# Substitutions in a minibinder against a Uma2 family endonuclease

The target was a Uma2 family endonuclease from unclassified Bacteroidota, possibly a single domain of it.

Target sequence: MPVTQAASDYEKERGKPMPSWNHGKIQANLIGALLQHRDQYDVISELSLELEDLRATPDICLYPKRPMDLTRDTLRVEEPPHLAVEIVSSTQRTQDLVDKIRNLINAGTGSCWLVQPATRSITVYGADMQPRTFSEGVIRDEALEGVEVSVAEVFGEA

Starting binder: DEDEDEDDEEELEFLFSQLRILARRFEENPGGDDGELYNIFEQLFPLLEQIVDVLARMFRRRRARQ

Backbone model:
Amino acid sequence: MPVTQAASDYEKERGKPMPSWNHGKIQANLIGALLQHRDQYDVISELSLELEDLRATPDICLYPKRPMDLTRDTLRVEEPPHLAVEIVSSTQRTQDLVDKIRNLINAGTGSCWLVQPATRSITVYGADMQPRTFSEGVIRDEALEGVEVSVAEVFGEA
Amino acid sequence: DEDEDEDDEEELEFLFSQLRILARRFEENPGGDDGELYNIFEQLFPLLEQIVDVLARMFRRRRARQ
């Protein structure tokens, strides 16, 4: 399959660009950091959401921890996550990204993190839609009590 | 109108947060590491273009209301 066709099919299905090396590695690093809190939260990658009239597949979601039931599986989750993480590609327009964040928040998502590889930063959005941007140090999000994430670890600089 | 103004303000706040990061990186590079300076400028130009686009859109909307 031509690379252009495969990327277009992926983007239509997921509503986001095809992941790259940097995207994948940053996603893995962030998942690793969030897994330090797995006694409180389930860390779920690439989960398809159907929140009212909003369909999205955030790179990472956090939900309150609950027992896994391997006898039943849910393809499209209707419950909003406590955290949705979006890792930005250089091909995405800022207006579209901020619109997506607003829609997720309005649909009940507790917090959204926008991870920007180009600036090595993470922007945290809560219900007030006021961005709090971190380019160093430790992220502490009021919506996620007890969760701490080192910015340097996410971007492989620790 | 008001919803569009809020959307533009949200976008602008994000863009300025990114600009502040680039400004800090430039200030922390007093020795002039050419690779870092190139990366800063490569990111700066598209960011400034986006900021100008948002401001122009807000200005056009303000004039249309007059």

All structures, and every verdict on whether binding rose, fell or held, came from computation rather than measurement.

## Around the target's Arg120 and hydrophobic patch

Round 1 made Glu36→Lys and Arg57→Ile in the binder's second helix. Glu36 had formed a salt bridge with the target's Arg120, while Arg57 only grazed the target's Gln95. Predicted affinity for the pair was compromised, and the starting design remained the incumbent, the best so far. No reliable binding pose emerged, so there were no new contacts to inspect. Putting a positive charge opposite an arginine was the obvious suspect, though the two substitutions were not separated.

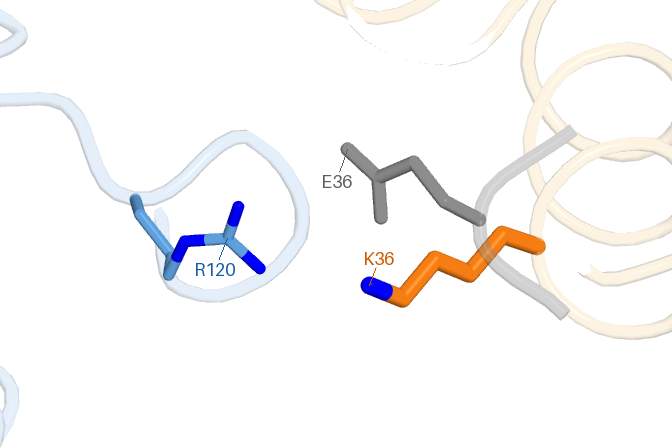
Glu36→Lys near the target's Arg120, with the old side chain in gray, the new one in orange and target residues in blue. Throughout, dashed lines are the polar contacts of just the one model drawn; only those that persist from model to model count as bonds in the text.

Round 2 tried Arg25→His in the binder's first helix, where the arginine sat close to the like charge of the target's Arg120. Carrying it, the design was predicted to be a weaker binder than the incumbent. Again the complex could not be modelled with confidence. Removing an apparent repulsion might have been expected to help, so Arg25 probably contributed something that the starting contacts did not reveal.

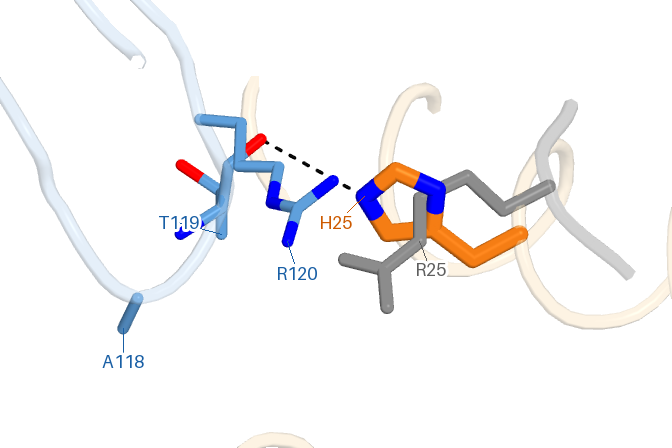
Arg25→His beside the target's Ala118, Thr119 and Arg120.

Round 3 combined Phe14→Ile with Arg25→Asn. The binder's Phe14 had rested on a largely hydrophobic patch formed by the target's Thr94, Val98, Leu114 and Thr123, and Arg25 lay near the target's Arg120. The predicted result was a setback, with no dependable pose. Isoleucine may have been too short to cover the patch, but replacing Arg25 had already been costly by itself, so either change could have been responsible.

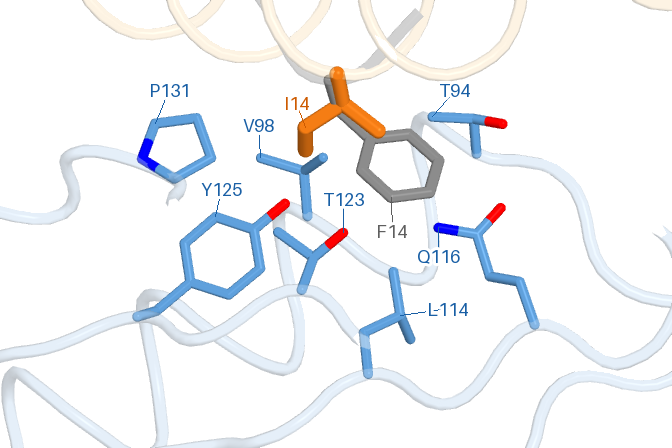
Phe14→Ile among target residues including Thr94, Val98, Leu114 and Thr123.

## Along the target helix from Thr94 to Arg102

Round 4 made Asp7→Leu. The binder's aspartate had a salt bridge to the target's Arg102, but also lay close to the negative charge of the target's Asp99. Predicted affinity improved, and this design became the incumbent. Leu7 settled against the target's Gln95, Val98 and Asp99, while the binder's Asp3 and Glu6 took up salt bridges with Arg102, Asp3 adding a backbone hydrogen bond. The likely benefit was that nonpolar packing replaced a repulsion, and neighboring acids made up for the lost charge pair.

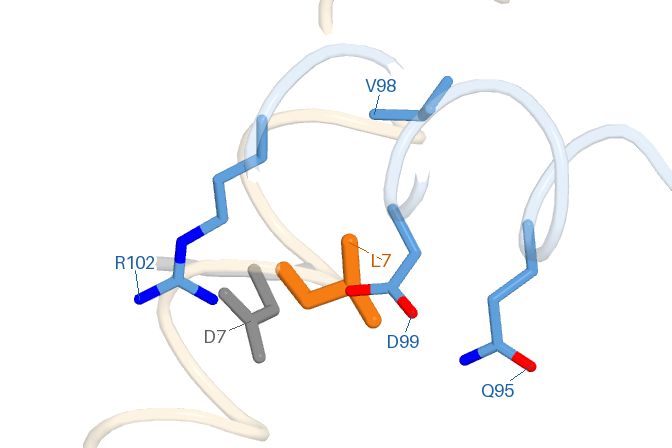
Asp7→Leu against the target's Gln95, Val98, Asp99 and Arg102.

Round 5 tried Glu11→Gln, one helical turn along the binder. Glu11 had lain against the target's Thr94 and Gln95 and hydrogen-bonded to the backbone of Gln95. With this substitution, the design was expected to bind more weakly than the incumbent. Gln11 kept the packing but not the hydrogen bond. The binder's Asp3 also lost its links to the target's Arg102, and Leu7 shifted from Gln95 toward that arginine. Glutamine apparently gave up a polar interaction without offering better packing in return.

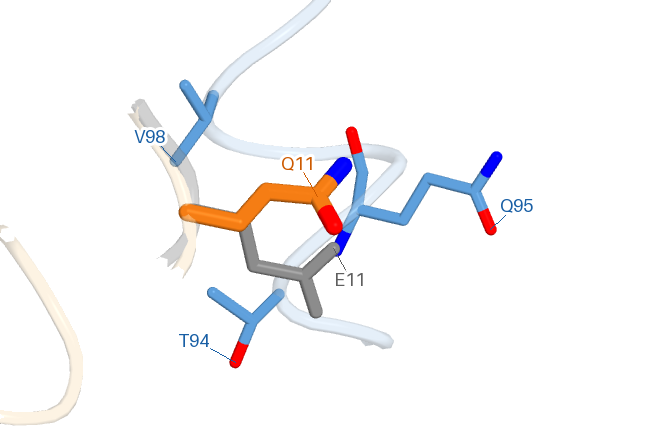
Glu11→Gln beside the target's Thr94, Gln95 and Val98.

Round 6 paired Glu13→Gln with Gln18→Asn, further along the same binder helix. Glu13 had leaned on the target's Pro131. Gln18 had contacted the target's Gln116 and Thr119, with hydrogen bonds to Thr119 and Ser121. The prediction amounted to a setback. Gln13 still touched Pro131, but Asn18 bonded only to Gln116. The binder's Arg25 lost a hydrogen bond to the backbone of the target's Thr119, and extra packing by Phe14 did not rescue the design. Asparagine, one methylene shorter, probably could not reach the two hydroxyls.

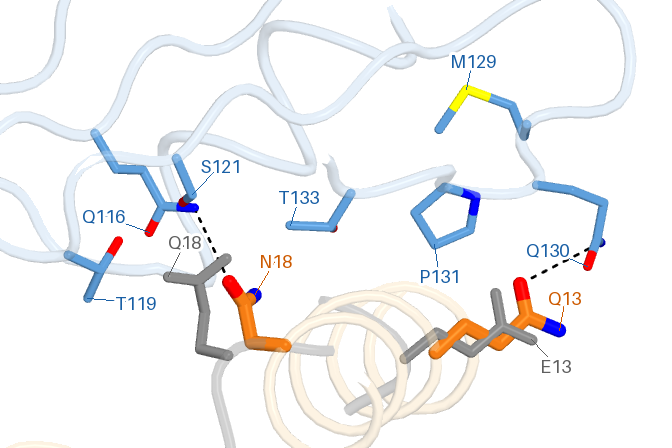
Gln18→Asn and Glu13→Gln with target residues including Gln116, Thr119, Ser121 and Pro131.

Round 7 made Glu11→Val, again replacing the glutamate that touched the target's Thr94 and Gln95 and bonded to the latter's backbone. Modelled affinity improved, so Val11 joined Leu7 in the incumbent. Valine kept both packing partners and added the target's Val98, although Leu7 lost touch with Gln95. Both glutamine and valine had given up the hydrogen bond, but only valine gained contact with Val98. That suggested the gain came from hydrophobic packing more than from simply removing the charge.

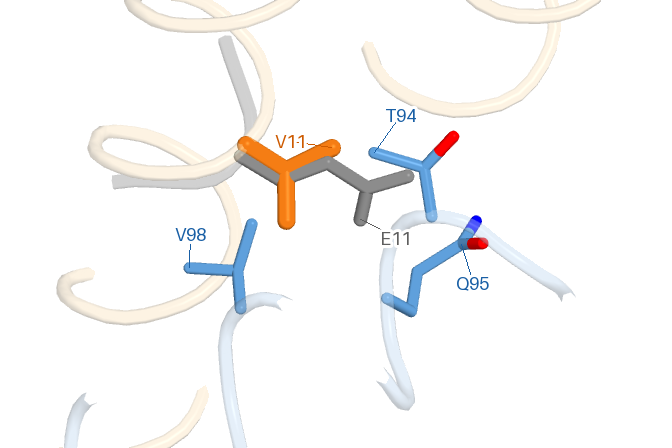
Glu11→Val beside the target's Thr94, Gln95 and Val98.

## Near the target's Thr133, Thr119 and Pro131

Round 8 tried Ser17→Gln, where the binder's serine had hydrogen-bonded to Thr133 on a target strand. The design was predicted to bind no differently from the incumbent, and Ser17 stayed. Glutamine kept a bond to Thr133, lay against both that residue and the target's Pro131, and bonded to their backbones as well. The extra contacts bought nothing, perhaps because immobilizing a long, flexible polar side chain and stripping away its water offset the gain.

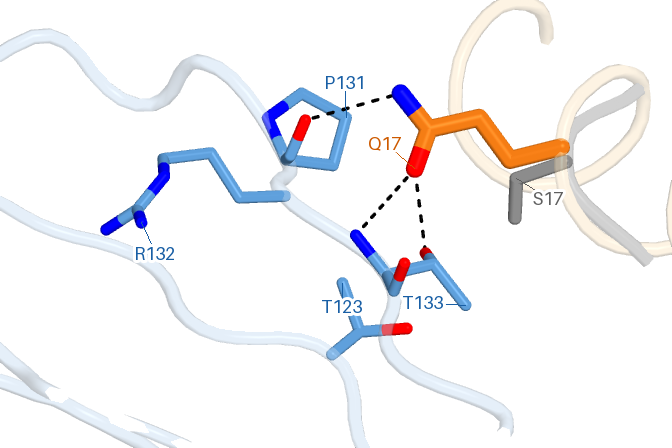
Ser17→Gln near the target's Thr123, Pro131, Arg132 and Thr133.

Round 9 combined Asp3→Glu with Arg25→His. In this incumbent, the binder's Asp3 only brushed the target's Arg102. Arg25 lay against the target's Thr119 and Arg120 and hydrogen-bonded to the Thr119 backbone, despite the nearby positive charge. The computed outcome was a setback. Glu3 made a backbone hydrogen bond to Arg102, but His25 hardly reached Thr119. Together with round 2, this suggested that arginine's long reach was worth more than its repulsion cost, although a contribution from Glu3 could not be excluded.

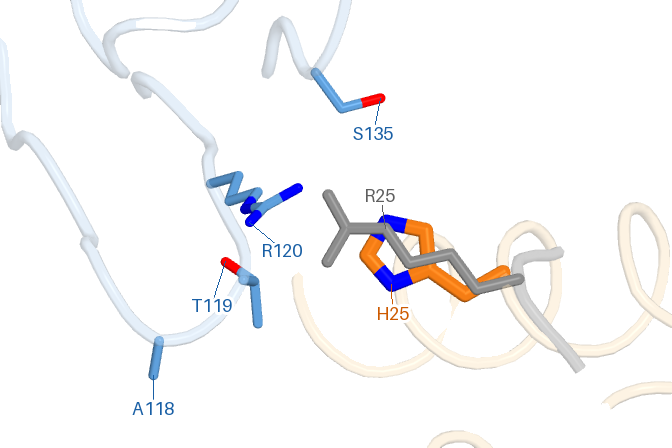
Arg25→His near the target's Ala118, Thr119, Arg120 and Ser135.

Round 10 tested Glu13→Gln alone, at the binder position resting on the target's Pro131. Predicted affinity was essentially unaltered, and the substitution was not kept. Glutamine made the same contact, as might be expected for a similarly shaped side chain against an uncharged proline. This also pointed to Gln18→Asn as the probable cause of the loss in round 6.

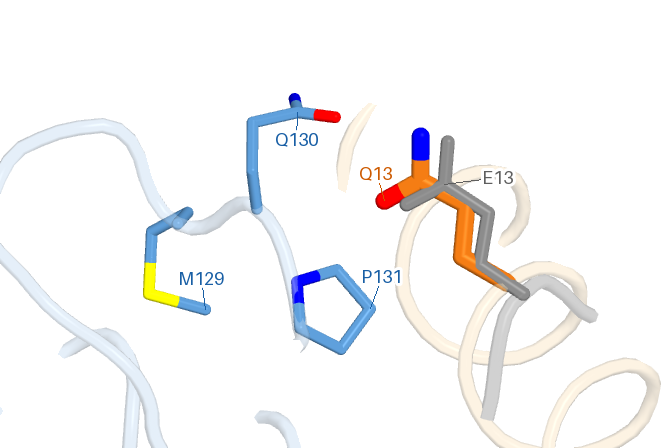
Glu13→Gln beside the target's Met129, Gln130 and Pro131.

## From the target's Val98 across to Met129

Round 11 made Glu10→Tyr and Phe14→Tyr. The binder's Glu10 had formed a salt bridge with the target's Arg102 and touched its Met129, while Phe14 covered the target's Thr94, Leu114 and Thr123. Carrying both tyrosines, the design was predicted to be a stronger binder, and it became the incumbent.

Tyr10 gave up the salt bridge and packed against Arg102 and Met129, both long side chains that can suit an aromatic ring. Tyr14 kept the earlier contacts, added the target's Val98 and hydrogen-bonded to its Gln116. Tyrosine plausibly fitted a hydrophobic patch with a polar rim, but neither substitution was tested alone, so the credit belonged to the pair.

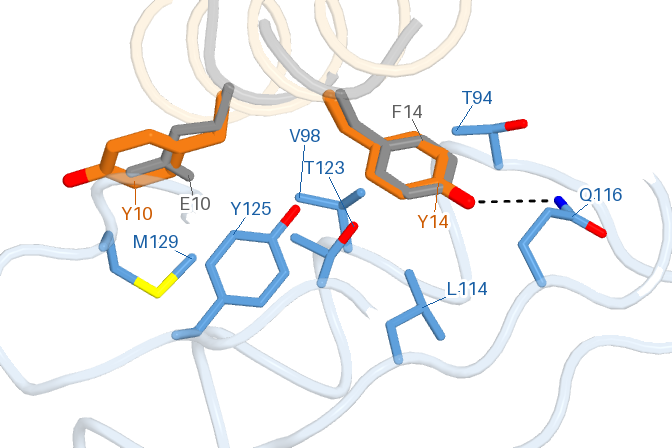
Phe14→Tyr and Glu10→Tyr with target residues including Val98, Leu114, Gln116 and Met129.

Round 12 repeated Glu13→Gln with the tyrosines in place, the binder's glutamate still lying on the target's Pro131. The change was predicted to be neutral, and Glu13 stayed. Gln13 held the same contact, so the new neighbors had apparently created no preference between acid and amide.

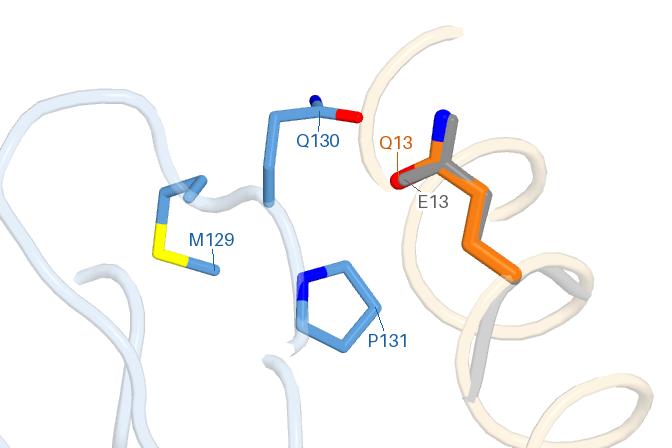
Glu13→Gln near the target's Pro131, with Met129 and Gln130 also drawn.

Round 13 combined Leu7→Lys and Leu15→Phe. The binder's Leu7 had nestled against the target's Val98, Asp99 and Arg102, and Leu15 against its Thr94. Predicted affinity was severely compromised, and both leucines stayed. Lys7 still touched Asp99 and Arg102, but it lost Val98 and brought a positive charge next to the arginine. Phe15 remained on Thr94. Elsewhere, the binder lost the hydrogen bonds from Gln50 to Thr94 and from the Asp3 backbone to Arg102.

Position 7 lay between opposite target charges, so either an acid or a base there probably met repulsion that leucine avoided. The bulkier Phe15 might also have disturbed Gln50, and the large loss could not be assigned to one substitution.

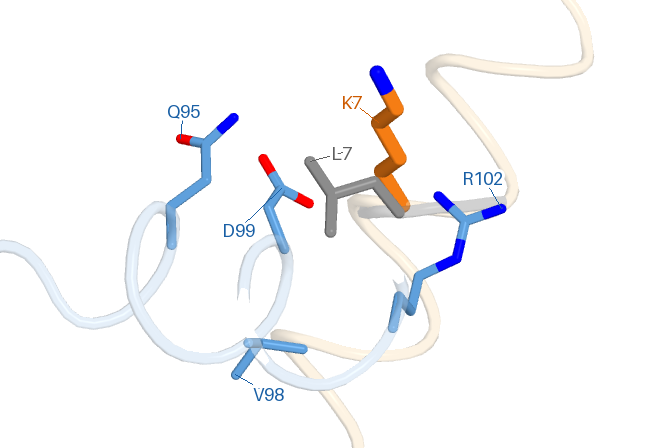
Leu7→Lys against the target's Gln95, Val98, Asp99 and Arg102.

## The target's edge from Pro131 to Ser135

Round 14 made Asp1→Ser and Ile21→Val. Asp1, at the binder's tip, had no persistent target contact, whereas Ile21 touched the target's Thr119, Thr133 and Ser135. This design was expected to bind more strongly than the incumbent and replaced it. Ser1 likewise stayed clear of the target, Val21 touched only Ser135, and the binder's Glu28 came near the like charge of the target's Glu136. These contacts did not explain the gain, and the substitutions were not tested separately.

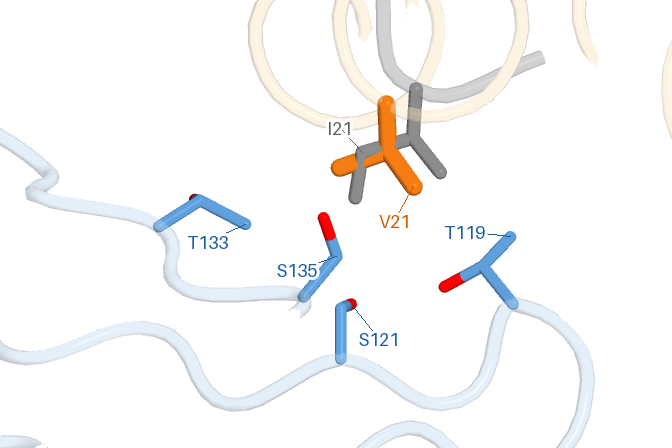
Ile21→Val near the target's Thr119, Ser121, Thr133 and Ser135.

Round 15 paired Glu13→Gln with Asn29→Thr. Glu13 rested on the target's Pro131, and Asn29 sat in a binder loop with no lasting hold on the target. The computed verdict was a neutral change, and neither was kept. Gln13 preserved the proline contact and Thr29 found no steady partner, which probably left the interface much as it was.

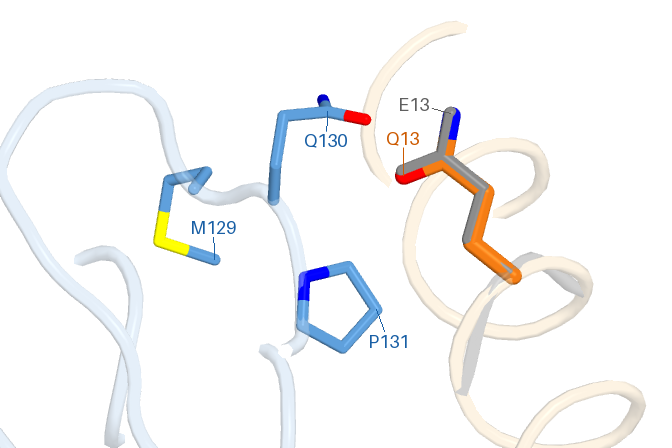
Glu13→Gln shown with the target's Met129, Gln130 and Pro131.

Round 16 revisited Ser17→Gln, with the binder's serine still hydrogen-bonded to the target's Thr133. Modelled affinity was compromised this time, so the incumbent stood. Gln17 again touched the target's Pro131 and Thr133, bonding to Thr133 and to the Pro131 backbone. However, the bond to the Thr133 backbone seen in round 8 was absent, and the binder's Asp3 lost its backbone bond to the target's Arg102. The intervening substitutions may have left the helix less able to accommodate a longer side chain here.

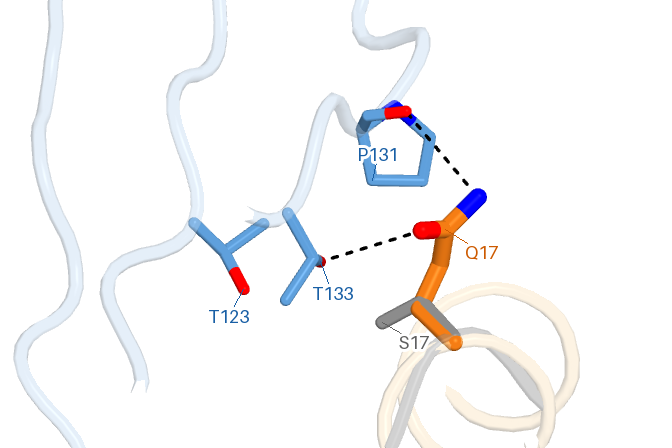
Ser17→Gln near the target's Thr123, Pro131 and Thr133.

Round 17 applied Glu13→Gln alone to the current incumbent, whose glutamate still lay against the target's Pro131. The design was predicted to bind about as well as before, and Glu13 was retained. Glutamine once more reproduced the contact, suggesting that charge mattered little at this position.

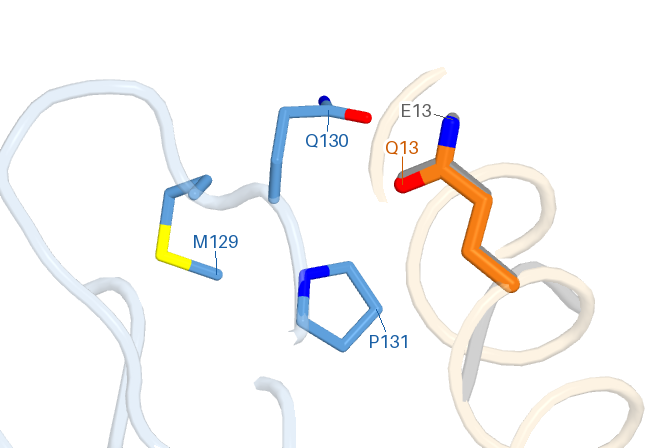
Glu13→Gln next to the target's loop residues Met129, Gln130 and Pro131.

## What the target wanted from a binder

The best design was the one from round 14, carrying Asp1→Ser, Asp7→Leu, Glu10→Tyr, Glu11→Val, Phe14→Tyr and Ile21→Val. It had a confidently modelled interface and was predicted to bind far better than the starting design.

Final binder: SEDEDELDEYVLEYLFSQLRVLARRFEENPGGDDGELYNIFEQLFPLLEQIVDVLARMFRRRRARQ

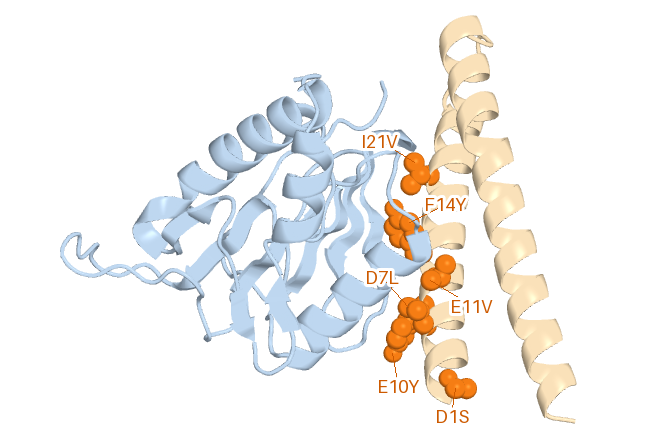
The whole final complex, with the target in pale blue, the binder in pale orange and the side chains that differ from the start as orange spheres.

The predictions favored an uncharged, largely hydrophobic stripe along the binder's first helix. Leu7 and Val11 packed around the target's Val98. The tyrosines, favored as a pair, put one ring at position 10 against the target's Arg102 and Met129, and another at 14 over its Leu114 patch, within hydrogen-bonding reach of Gln116.

Around that stripe, side-chain length seemed to matter. The predictions favored a short Ser17 at the target's Thr133, a Gln18 long enough to reach its Thr119 and Ser121, and Arg25 despite the nearby target Arg120. The binder's acids paired with target arginines, Asp3 and Glu6 with Arg102 and Glu36 with Arg120. Position 13 accepted glutamate or glutamine, and Val21 was favored only in company with Ser1.

The clearest things to avoid, going by the predictions, were a charge at binder position 7, glutamine at 11 and histidine at 25. Lysine at 36, isoleucine at 14, phenylalanine at 15 and asparagine at 18 also deserved caution, though each appeared only alongside another substitution.